# Designing a minibinder against an Anthocerotibacteraceae resolvase

Our target was a resolvase from Anthocerotibacteraceae, possibly a single domain of it.

Target sequence: MPCYLGFDPGTVKCGLAAVRAGQVLVRAVVPMAEALPWVTQAVREFGMAGLVLGNQTGSRSWQVRLQTEFPELPIHLVDERYSSQEARLRYWDFYPARWQGWLPRSLRVVPTPYDDVVAVVLVERFLAQSTLSSV

Starting binder: QSRRYYRRRAQRIFDRFERELRRRLGDRLYNQFNRLLSRNKDQIFDMYFPDEYEDYDEEDFRELERYAEEYRRELFRFADRFARRMRQ

This is the structural model for those sequences.
């Protein structure tokens, strides 16, 4: 079963997620300085069929850096527009609602960084578009 | 410029949601409901239409409208539950 790594880079923090067969194995929000070590560990632990990256501004420099650091790891770009909005709804699949549990998801405010959930959304988008393409 | 234009359009859409909600609940229940959620509503608007410096285009706006319509559906569903509980 192939495992894919989602990466949502930011200026201070980034989101990372390892997904196999629709299951999130691990996810994290980490400082940018820890991004490459985290990717290295995930590749070693799970074996990655590819890394999924959003296709917006800043992604190109990361694509080059990731290709340099992981030349054997395929990099896939996906449309990341509105991924933050989608992730704000998906957040509650991964985090407890706590005092907002009485509210529907659309009425809740996400209380913490959710870059990890964005990373999950990116992988899910990649897998959805790959279903339309032959393996 | 285009961000300011689209944010203004978004504000008009959310203002329409509030007018519809007030008609649905009546003034008294609407004021009680709005006190409960006014902070959440403000933050939700910023989540859907952030004050970032990226340009929107019409396609971007249509996609964000889809998320806003889901919000409207959930808001009205929740308002109905609130109104039932206030009668108990």
């Amino acid at each position: 079963m192939p495992c894919y790594l989602g990466f949502d880079p930011g200026t201070v923090k980034c989101g990372l997620a390892a997904v196999r067969a629709g299951q999130v194995l691990v996810r994290a929000v980490v400082p940018m300085a820890e991004a490459l070590p985290w990717v290295t560990q995930a590749v070693r632990e799970f074996g990655m069929a590819g890394l999924v990256l959003g296709n917006q501004t800043g992604s190109r420099s990361w694509q080059v850096r990731l290709q340099t650091e992981f030349p054997e790891l395929p990099i896939h770009l996906v449309d990341e527009r509105y991924s933050s909005q989608e992730a704000r709804l998906r957040y509650w699949d991964f985090y407890p609602a706590r005092w907002q549990g009485w509210l529907p998801r659309s009425l809740r405010v996400v209380p913490t960084p959710y870059d990890d959930v964005v990373a999950v959304v990116l992988v899910e988008r990649f897998l959805a578009q790959s279903t339309l393409s032959s393996v | 410029q285009s961000r300011r234009y689209y944010r203004r359009r978004a504000q008009r859409i959310f203002d329409r949601f509030e007018r519809e909600l007030r008609r649905r609940l009546g003034d008294r229940l609407y004021n009680q409901f709005n006190r409960l959620l006014s902070r959440n509503k403000d933050q939700i608007f910023d989540m859907y239409f952030p004050d970032e410096y990226e340009d929107y285009d019409e396609e971007d706006f249509r996609e964000l409208e889809r998320y806003a319509e889901e919000y409207r559906r959930e808001l009205f569903r929740f308002a109905d539950r609130f109104a039932r509980r206030m009668r108990q």

Every structure and outcome that follows was computed, and none was measured.

## 1. Y67E

The predicted effect of Y67E on binding was negative. The binder's Y67, on helix 3, had rested against the target's Q85, E86 and L89. With glutamate there, the binder could not be placed reliably, so we had no new contacts to explain the loss. The starting design remained our best so far, the incumbent.

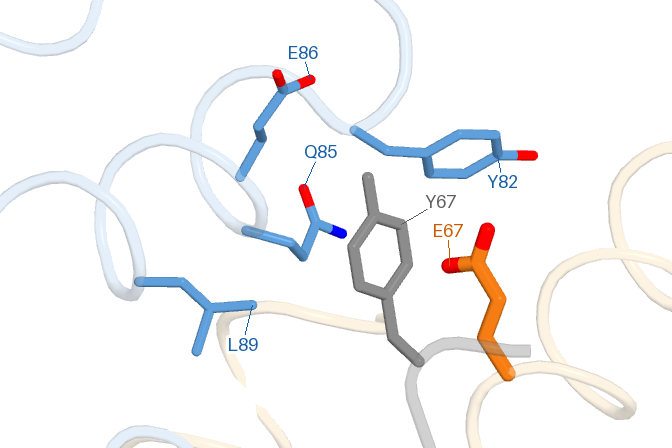
Y67E beside target Y82, Q85, E86 and L89, with the old side chain gray, the new one orange and the target's residues blue. Here and below, any dashes link polar atoms that lie close in one sampled model; the text goes by what most predictions agree on, which may be fewer bonds.

## 2. Q43L, R66H and E74D

After Q43L, R66H and E74D, modelled binding improved greatly. On binder helix 2, L43 kept the contact with target V109, plausibly a better match of two nonpolar side chains. On helix 3, the shorter D74 gave up target P104 but gained a hydrogen bond to S106, while position 66 made no lasting contact either way.

Elsewhere, binder N40 gained a hydrogen bond to target Q100, and binder Y48 gained one to the backbone of target S106. We could not divide the credit, and all three substitutions went forward.

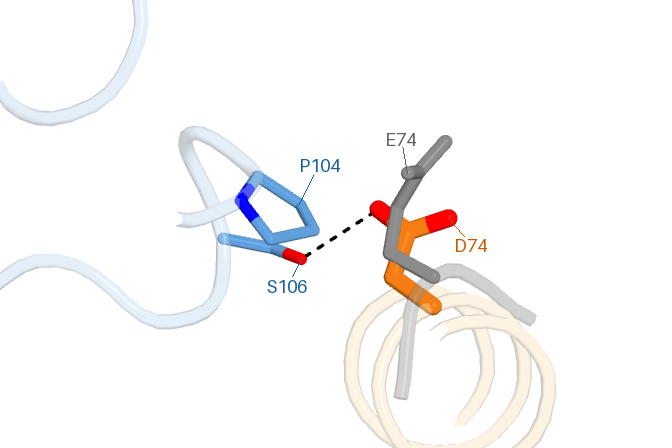
E74D beside target P104 and S106.

## 3. I44V, E59Y and L75F

Next came I44V, E59Y and L75F, which sharply diminished predicted binding. Binder I44 had touched target L107 and V109, binder L75 had met L107, and binder E59 had only grazed target Y82. No trustworthy complex emerged. Resizing two nonpolar side chains around L107 may have spoiled the fit, and the incumbent stayed.

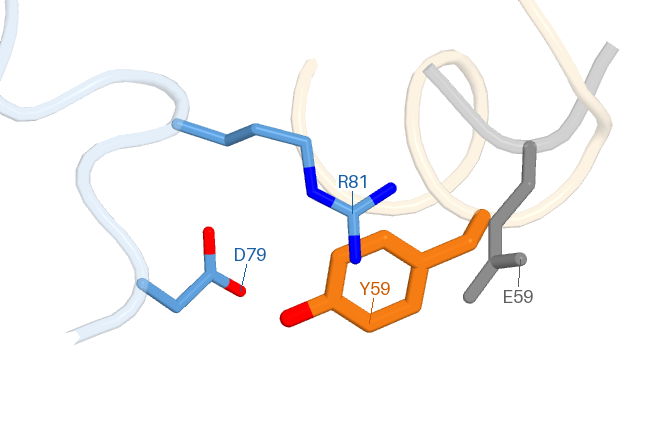
E59Y with target D79 and R81.

## 4. M47Q

The substitution was M47Q, and the binder's computed hold became tighter. Like methionine, glutamine at this helix 2 position lay against target R88 and V109 and used its backbone to hydrogen-bond with Q85 and R88. It also added a hydrogen bond to the backbone of target V110.

Glutamine offers similar reach with a polar tip, which probably suited that stretch of backbone. Although binder I44 lost touch with target L107, this design became the incumbent.

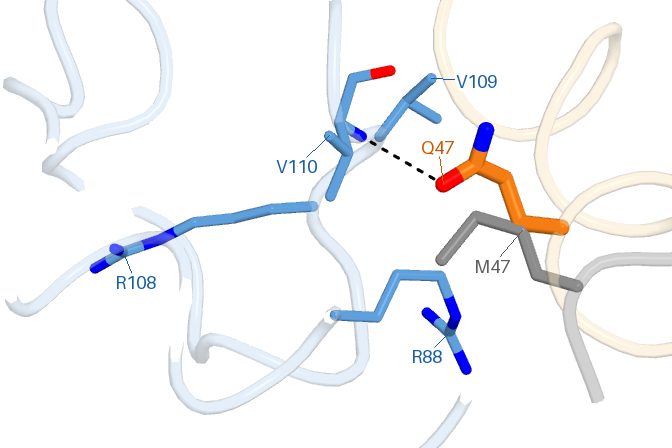
M47Q among target R88, R108, V109 and V110.

## 5. N40L, I44N and D46N

The expected effect of N40L, I44N and D46N, all on helix 2, was strongly negative. Binder N40 had hydrogen-bonded to target Q100 and the L107 backbone; leucine, whose side chain cannot do that, leaned on target L103. Binder N44 traded contact with target V109 for hydrogen bonds to R88 and the L107 backbone, apparently without making up the loss. Position 46 stayed out of the interface, and we kept the incumbent.

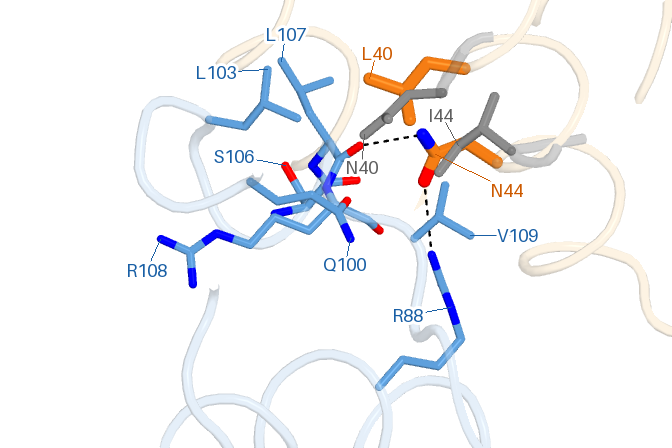
N40L and I44N with target residues including R88, Q100, L103, L107 and V109.

## 6. Y48H, Y67F and L75G

After Y48H, Y67F and L75G, predicted binding deteriorated badly. Binder Y48 had lain against target R88 and hydrogen-bonded to the S106 backbone, while binder Y67 and L75 had met target Q85 and L107, respectively. The new arrangement was too uncertain to read. Glycine removes a side chain and tends to destabilize helices, so L75G was one suspect in this discarded design.

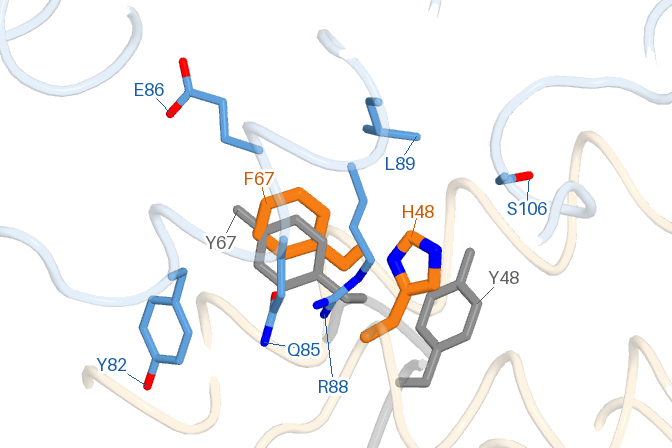
Y67F and Y48H near target Y82, Q85, E86, R88, L89 and S106.

## 7. L36V, L43T and E59S

Here we had L36V, L43T and E59S, and modelled binding was diminished. The binder's smaller V36 and T43 still reached target W102 and V109, respectively, while S59 made no lasting contact. However, binder N40 lost its bond to target Q100, and binder Q47 slipped off V109. Shortening these side chains may have shifted helix 2. The incumbent held.

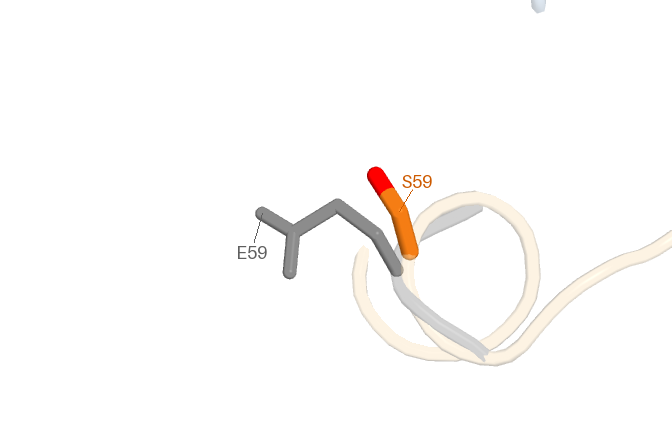
E59S, with the old binder laid onto the new pose and no target residue near enough to draw.

## 8. I44N, Q47M and D74E

With I44N, Q47M and D74E, the predicted hold was far looser. Two substitutions restored starting residues, replacing the side chains that had bonded to the target's V110 backbone and S106. The third put a polar group where binder I44 had met target V109. With no dependable complex to inspect, we could not separate their effects, and none was kept.

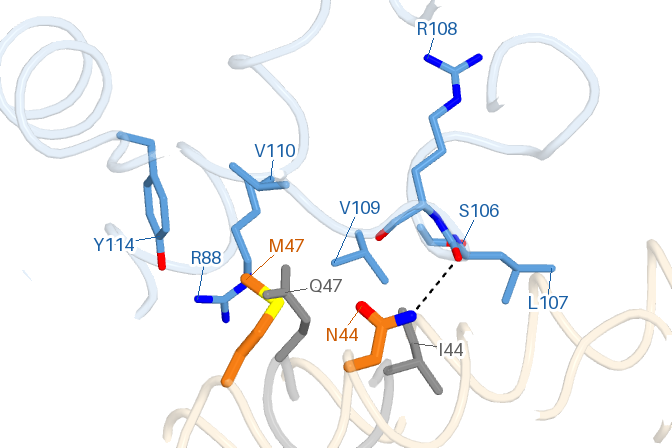
Q47M and I44N with target residues including R88, L107, V109 and V110.

## 9. Y48E, Y67V and F78H

The computed effect of Y48E, Y67V and F78H was strongly negative. Binder F78, on helix 3, had nestled among the target's nonpolar W102, L103, P104 and L107, where the more polar histidine was probably less welcome. But the tyrosines facing target R88 and Q85 went too, and the binder found no convincing placement, so the cause stayed open. The incumbent stood.

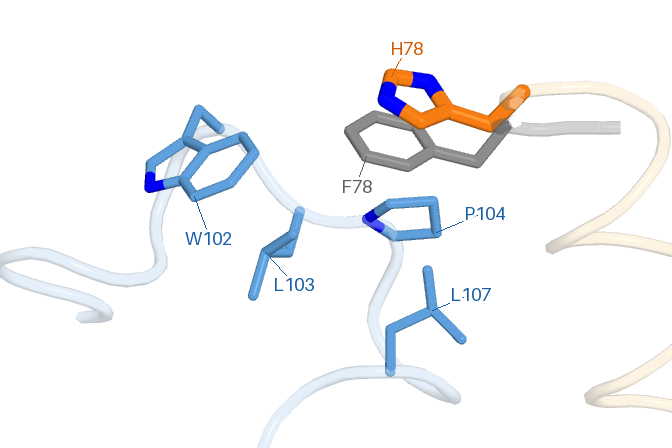
F78H near target W102, L103, P104 and L107, with the variant laid onto the earlier design's pose.

## 10. N40I

After N40I, predicted binding deteriorated sharply. This time we could read one position on its own. Asparagine had bonded to target Q100 and the L107 backbone, whereas isoleucine only brushed L103, L107 and V109. Binder Y48 also lost its contacts with target R88 and S106. Despite its oily neighbors, position 40 seemed to need its hydrogen bonds, and asparagine stayed.

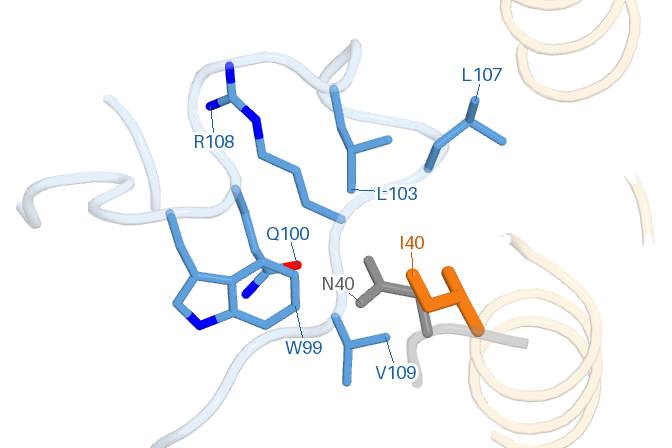
N40I among target W99, Q100, L103, L107, R108 and V109.

## 11. N40S, D60Q and E63F

Next were N40S, D60Q and E63F, which greatly diminished expected binding. Serine is polar, but was perhaps too short: it made neither of asparagine's hydrogen bonds and merely skimmed target L107 and V109. On helix 3, the neutral Q60 touched target R81 and Y82 but lost the salt bridge to R81, while binder F63 kept the contact with Y82. Either loss could have mattered, and the design was dropped.

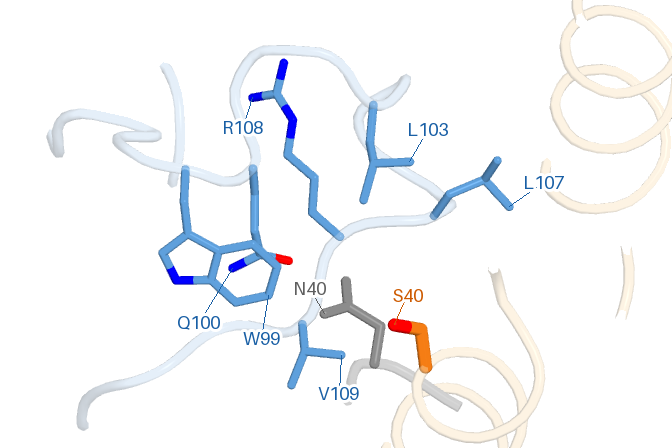
N40S with target residues including Q100, L107 and V109.

## 12. L36Y, N40D and E59D

The substitutions were L36Y, N40D and E59D, and the modelled hold was much looser. Binder Y36 lost leucine's contact with target W102. Binder D40 still met target V109 but made neither hydrogen bond, possibly because aspartate has asparagine's shape without its donor group. A new bond from the backbone of binder D59 to target Y82 did not rescue the design, so the incumbent remained.

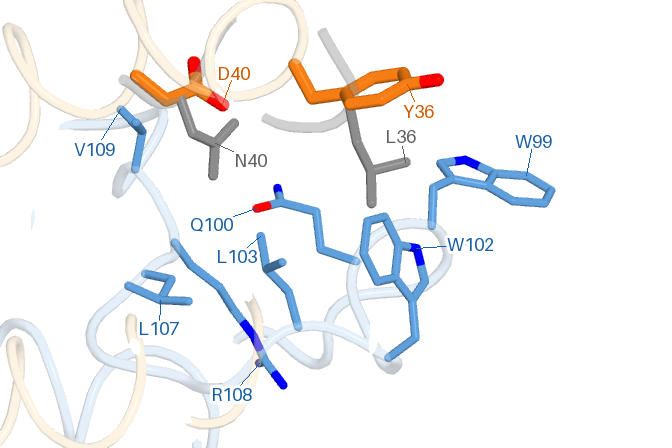
N40D and L36Y with target residues including Q100, W102, L107 and V109.

## 13. Q11L, Y48F and Q88R

The predicted effect of the binder substitutions Q11L, Y48F and Q88R was strongly negative. Positions 11, on helix 1, and 88, at the chain's end, had no persistent target contact before or after. Lacking tyrosine's hydroxyl, F48 lost the bond to the target's S106 backbone and scarcely reached target R88. That made Y48F the likeliest cause, though it was not isolated. Nothing went forward.

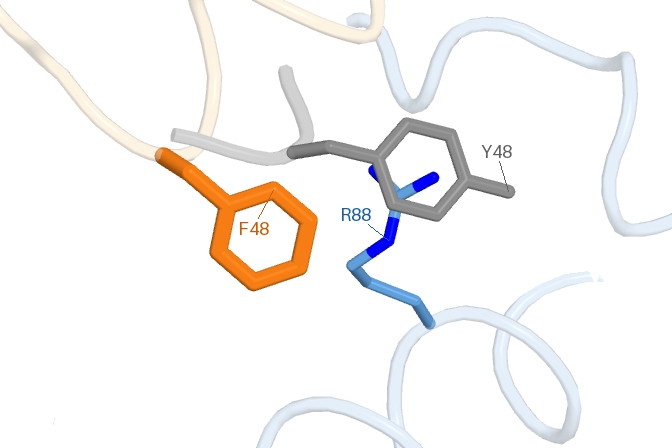
Y48F beside target R88, with the old binder laid onto the new pose.

## 14. E63D

After E63D, computed binding deteriorated. This helix 3 residue kept its charge and its contact with target Y82, so the local contacts did not explain the result. Farther away, binder Q47 lost its backbone bonds to target Q85 and R88 and its contact with V109. Perhaps the shorter side chain changed how the binder sat. We kept glutamate.

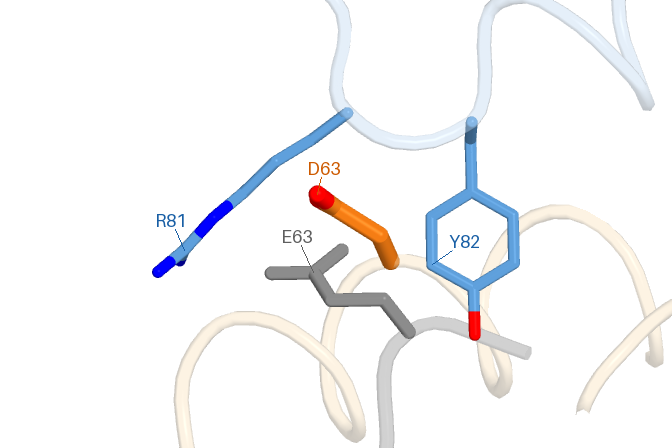
E63D beside target R81 and Y82.

## 15. E59L

Then came E59L, and predicted binding was diminished by it. On helix 3, glutamate had only brushed target R81 and Y82, and leucine found no regular partner. Binder N40 and Q47 also lost hydrogen bonds. A loose attraction between the acid and target R81 might have helped position the binder, and E59 stayed.

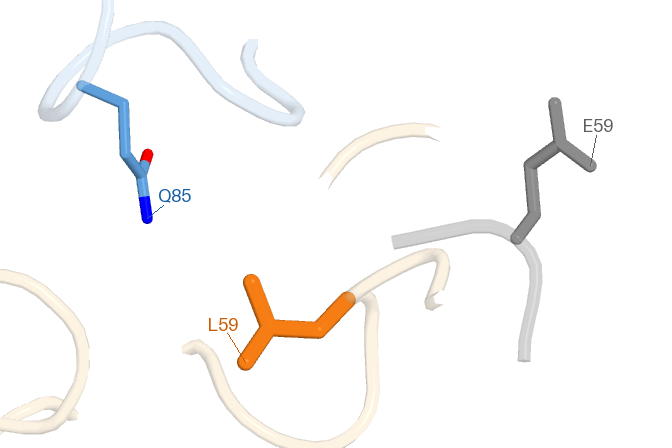
E59L with target Q85, the old binder laid onto the new pose.

## 16. Y67E

The substitution was Y67E, now on the current incumbent, and the modelled hold was tighter. Tyrosine had simply rested on target Q85. Glutamate touched target Y82 and Q85, made a backbone hydrogen bond with Q85, and formed a salt bridge with R88. Binder E63 and H66 gained contacts with target Y82, while binder Q47 gave up several contacts and bonded to the backbone of target R108.

You saw this same substitution fare worse in the starting design. The intervening substitutions presumably let the acid pair with R88, so its value depended on its background. This became the incumbent.

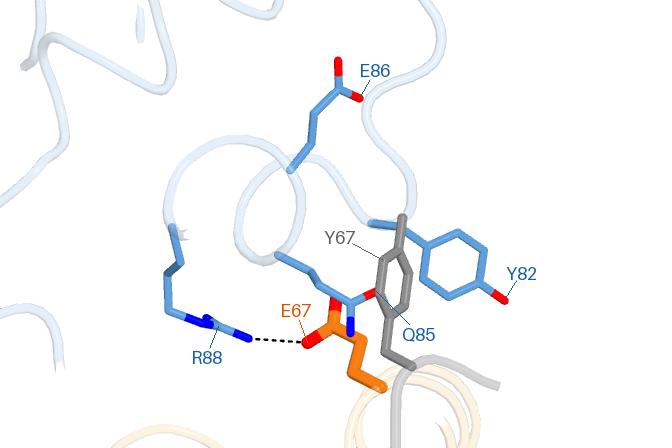
Y67E among target Y82, Q85, E86 and R88.

## 17. I44V

The expected effect of I44V was strongly negative. Isoleucine had sat against target V109, and valine, just one carbon smaller, hardly reached it. Binder Q47 and E67 lost hydrogen bonds to target R108 and Q85, respectively, although binder E70 gained one to Q85. The fit at position 44 appeared to support the surrounding polar contacts, and we kept isoleucine.

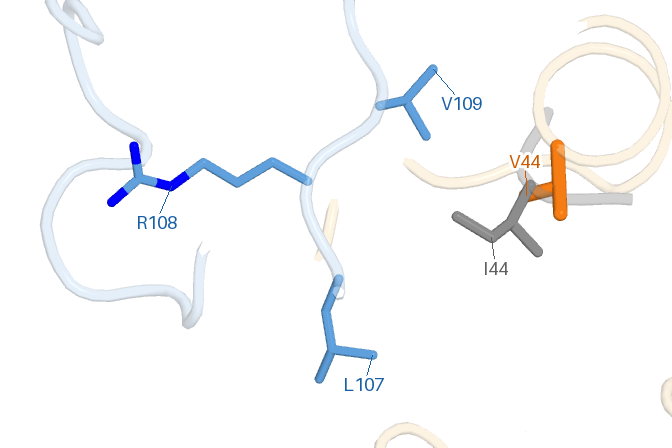
I44V beside target L107, R108 and V109.

## 18. L37M, R62E and F76M

After L37M, R62E and F76M, predicted binding improved. On helix 2, leucine had only grazed target W102 and L103, whereas the longer, flexible methionine settled against L103. Binder positions 62 and 76, on helix 3, made no sustained target contact in either form. M37 offered the most visible explanation, though the others could have acted indirectly. All three were kept.

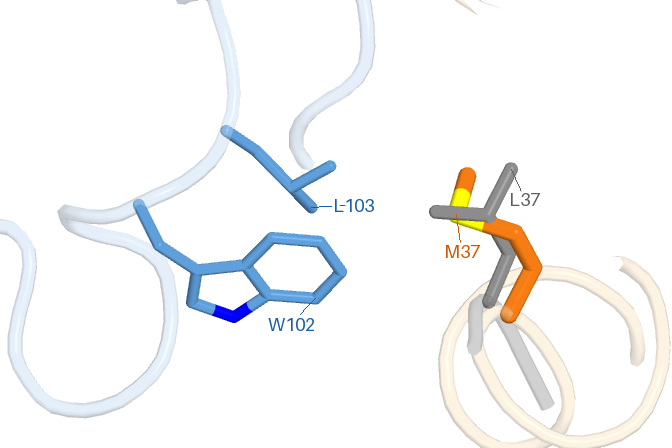
L37M beside target W102 and L103.

## What the predictions favored

Design 18 was the best overall, predicted to bind far better than the start, with a confidently modelled interface. It carried L37M, Q43L, M47Q, R62E, R66H, Y67E, E74D and F76M.

Final binder: QSRRYYRRRAQRIFDRFERELRRRLGDRLYNQFNRLMSRNKDLIFDQYFPDEYEDYDEEDFEELEHEAEEYRRDLMRFADRFARRMRQ

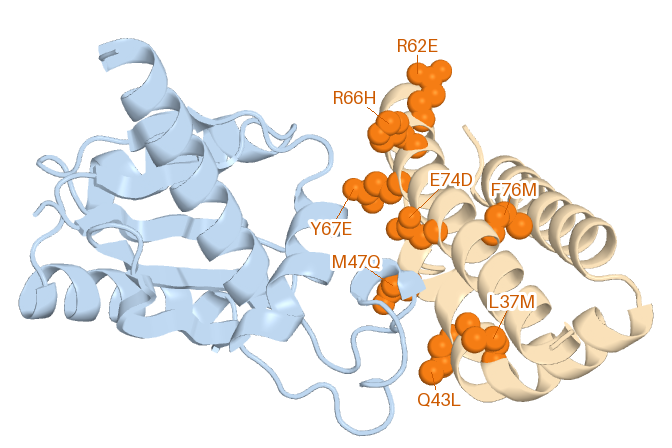
The whole final complex, with the target pale blue, the binder pale orange and the side chains that differ from the start as orange spheres.

So what did this target want? The predictions favored nonpolar cover from target W102 to V109, supplied by binder L36, M37, L43 and I44 on helix 2 and Y71, L75 and F78 on helix 3. Within that cover they favored well-placed polar groups: asparagine at binder position 40 for target Q100 and the L107 backbone, glutamine at 47 for the backbone of target R108 and V110, and, less certainly, aspartate at 74 for target S106.

Around target Y82, Q85 and R88, they favored glutamate at binder position 63, probably tyrosine at 48, and glutamate at 67 once the earlier substitutions were in place.

The clearest things to avoid were isoleucine at binder position 40, shorter side chains at 44 or 63, and leucine at 59. Every design that replaced N40 or Y48 had much weaker predicted binding, though most carried other substitutions too. Even conservative swaps could be costly, so the predictions favored matching a side chain's reach as well as its chemistry.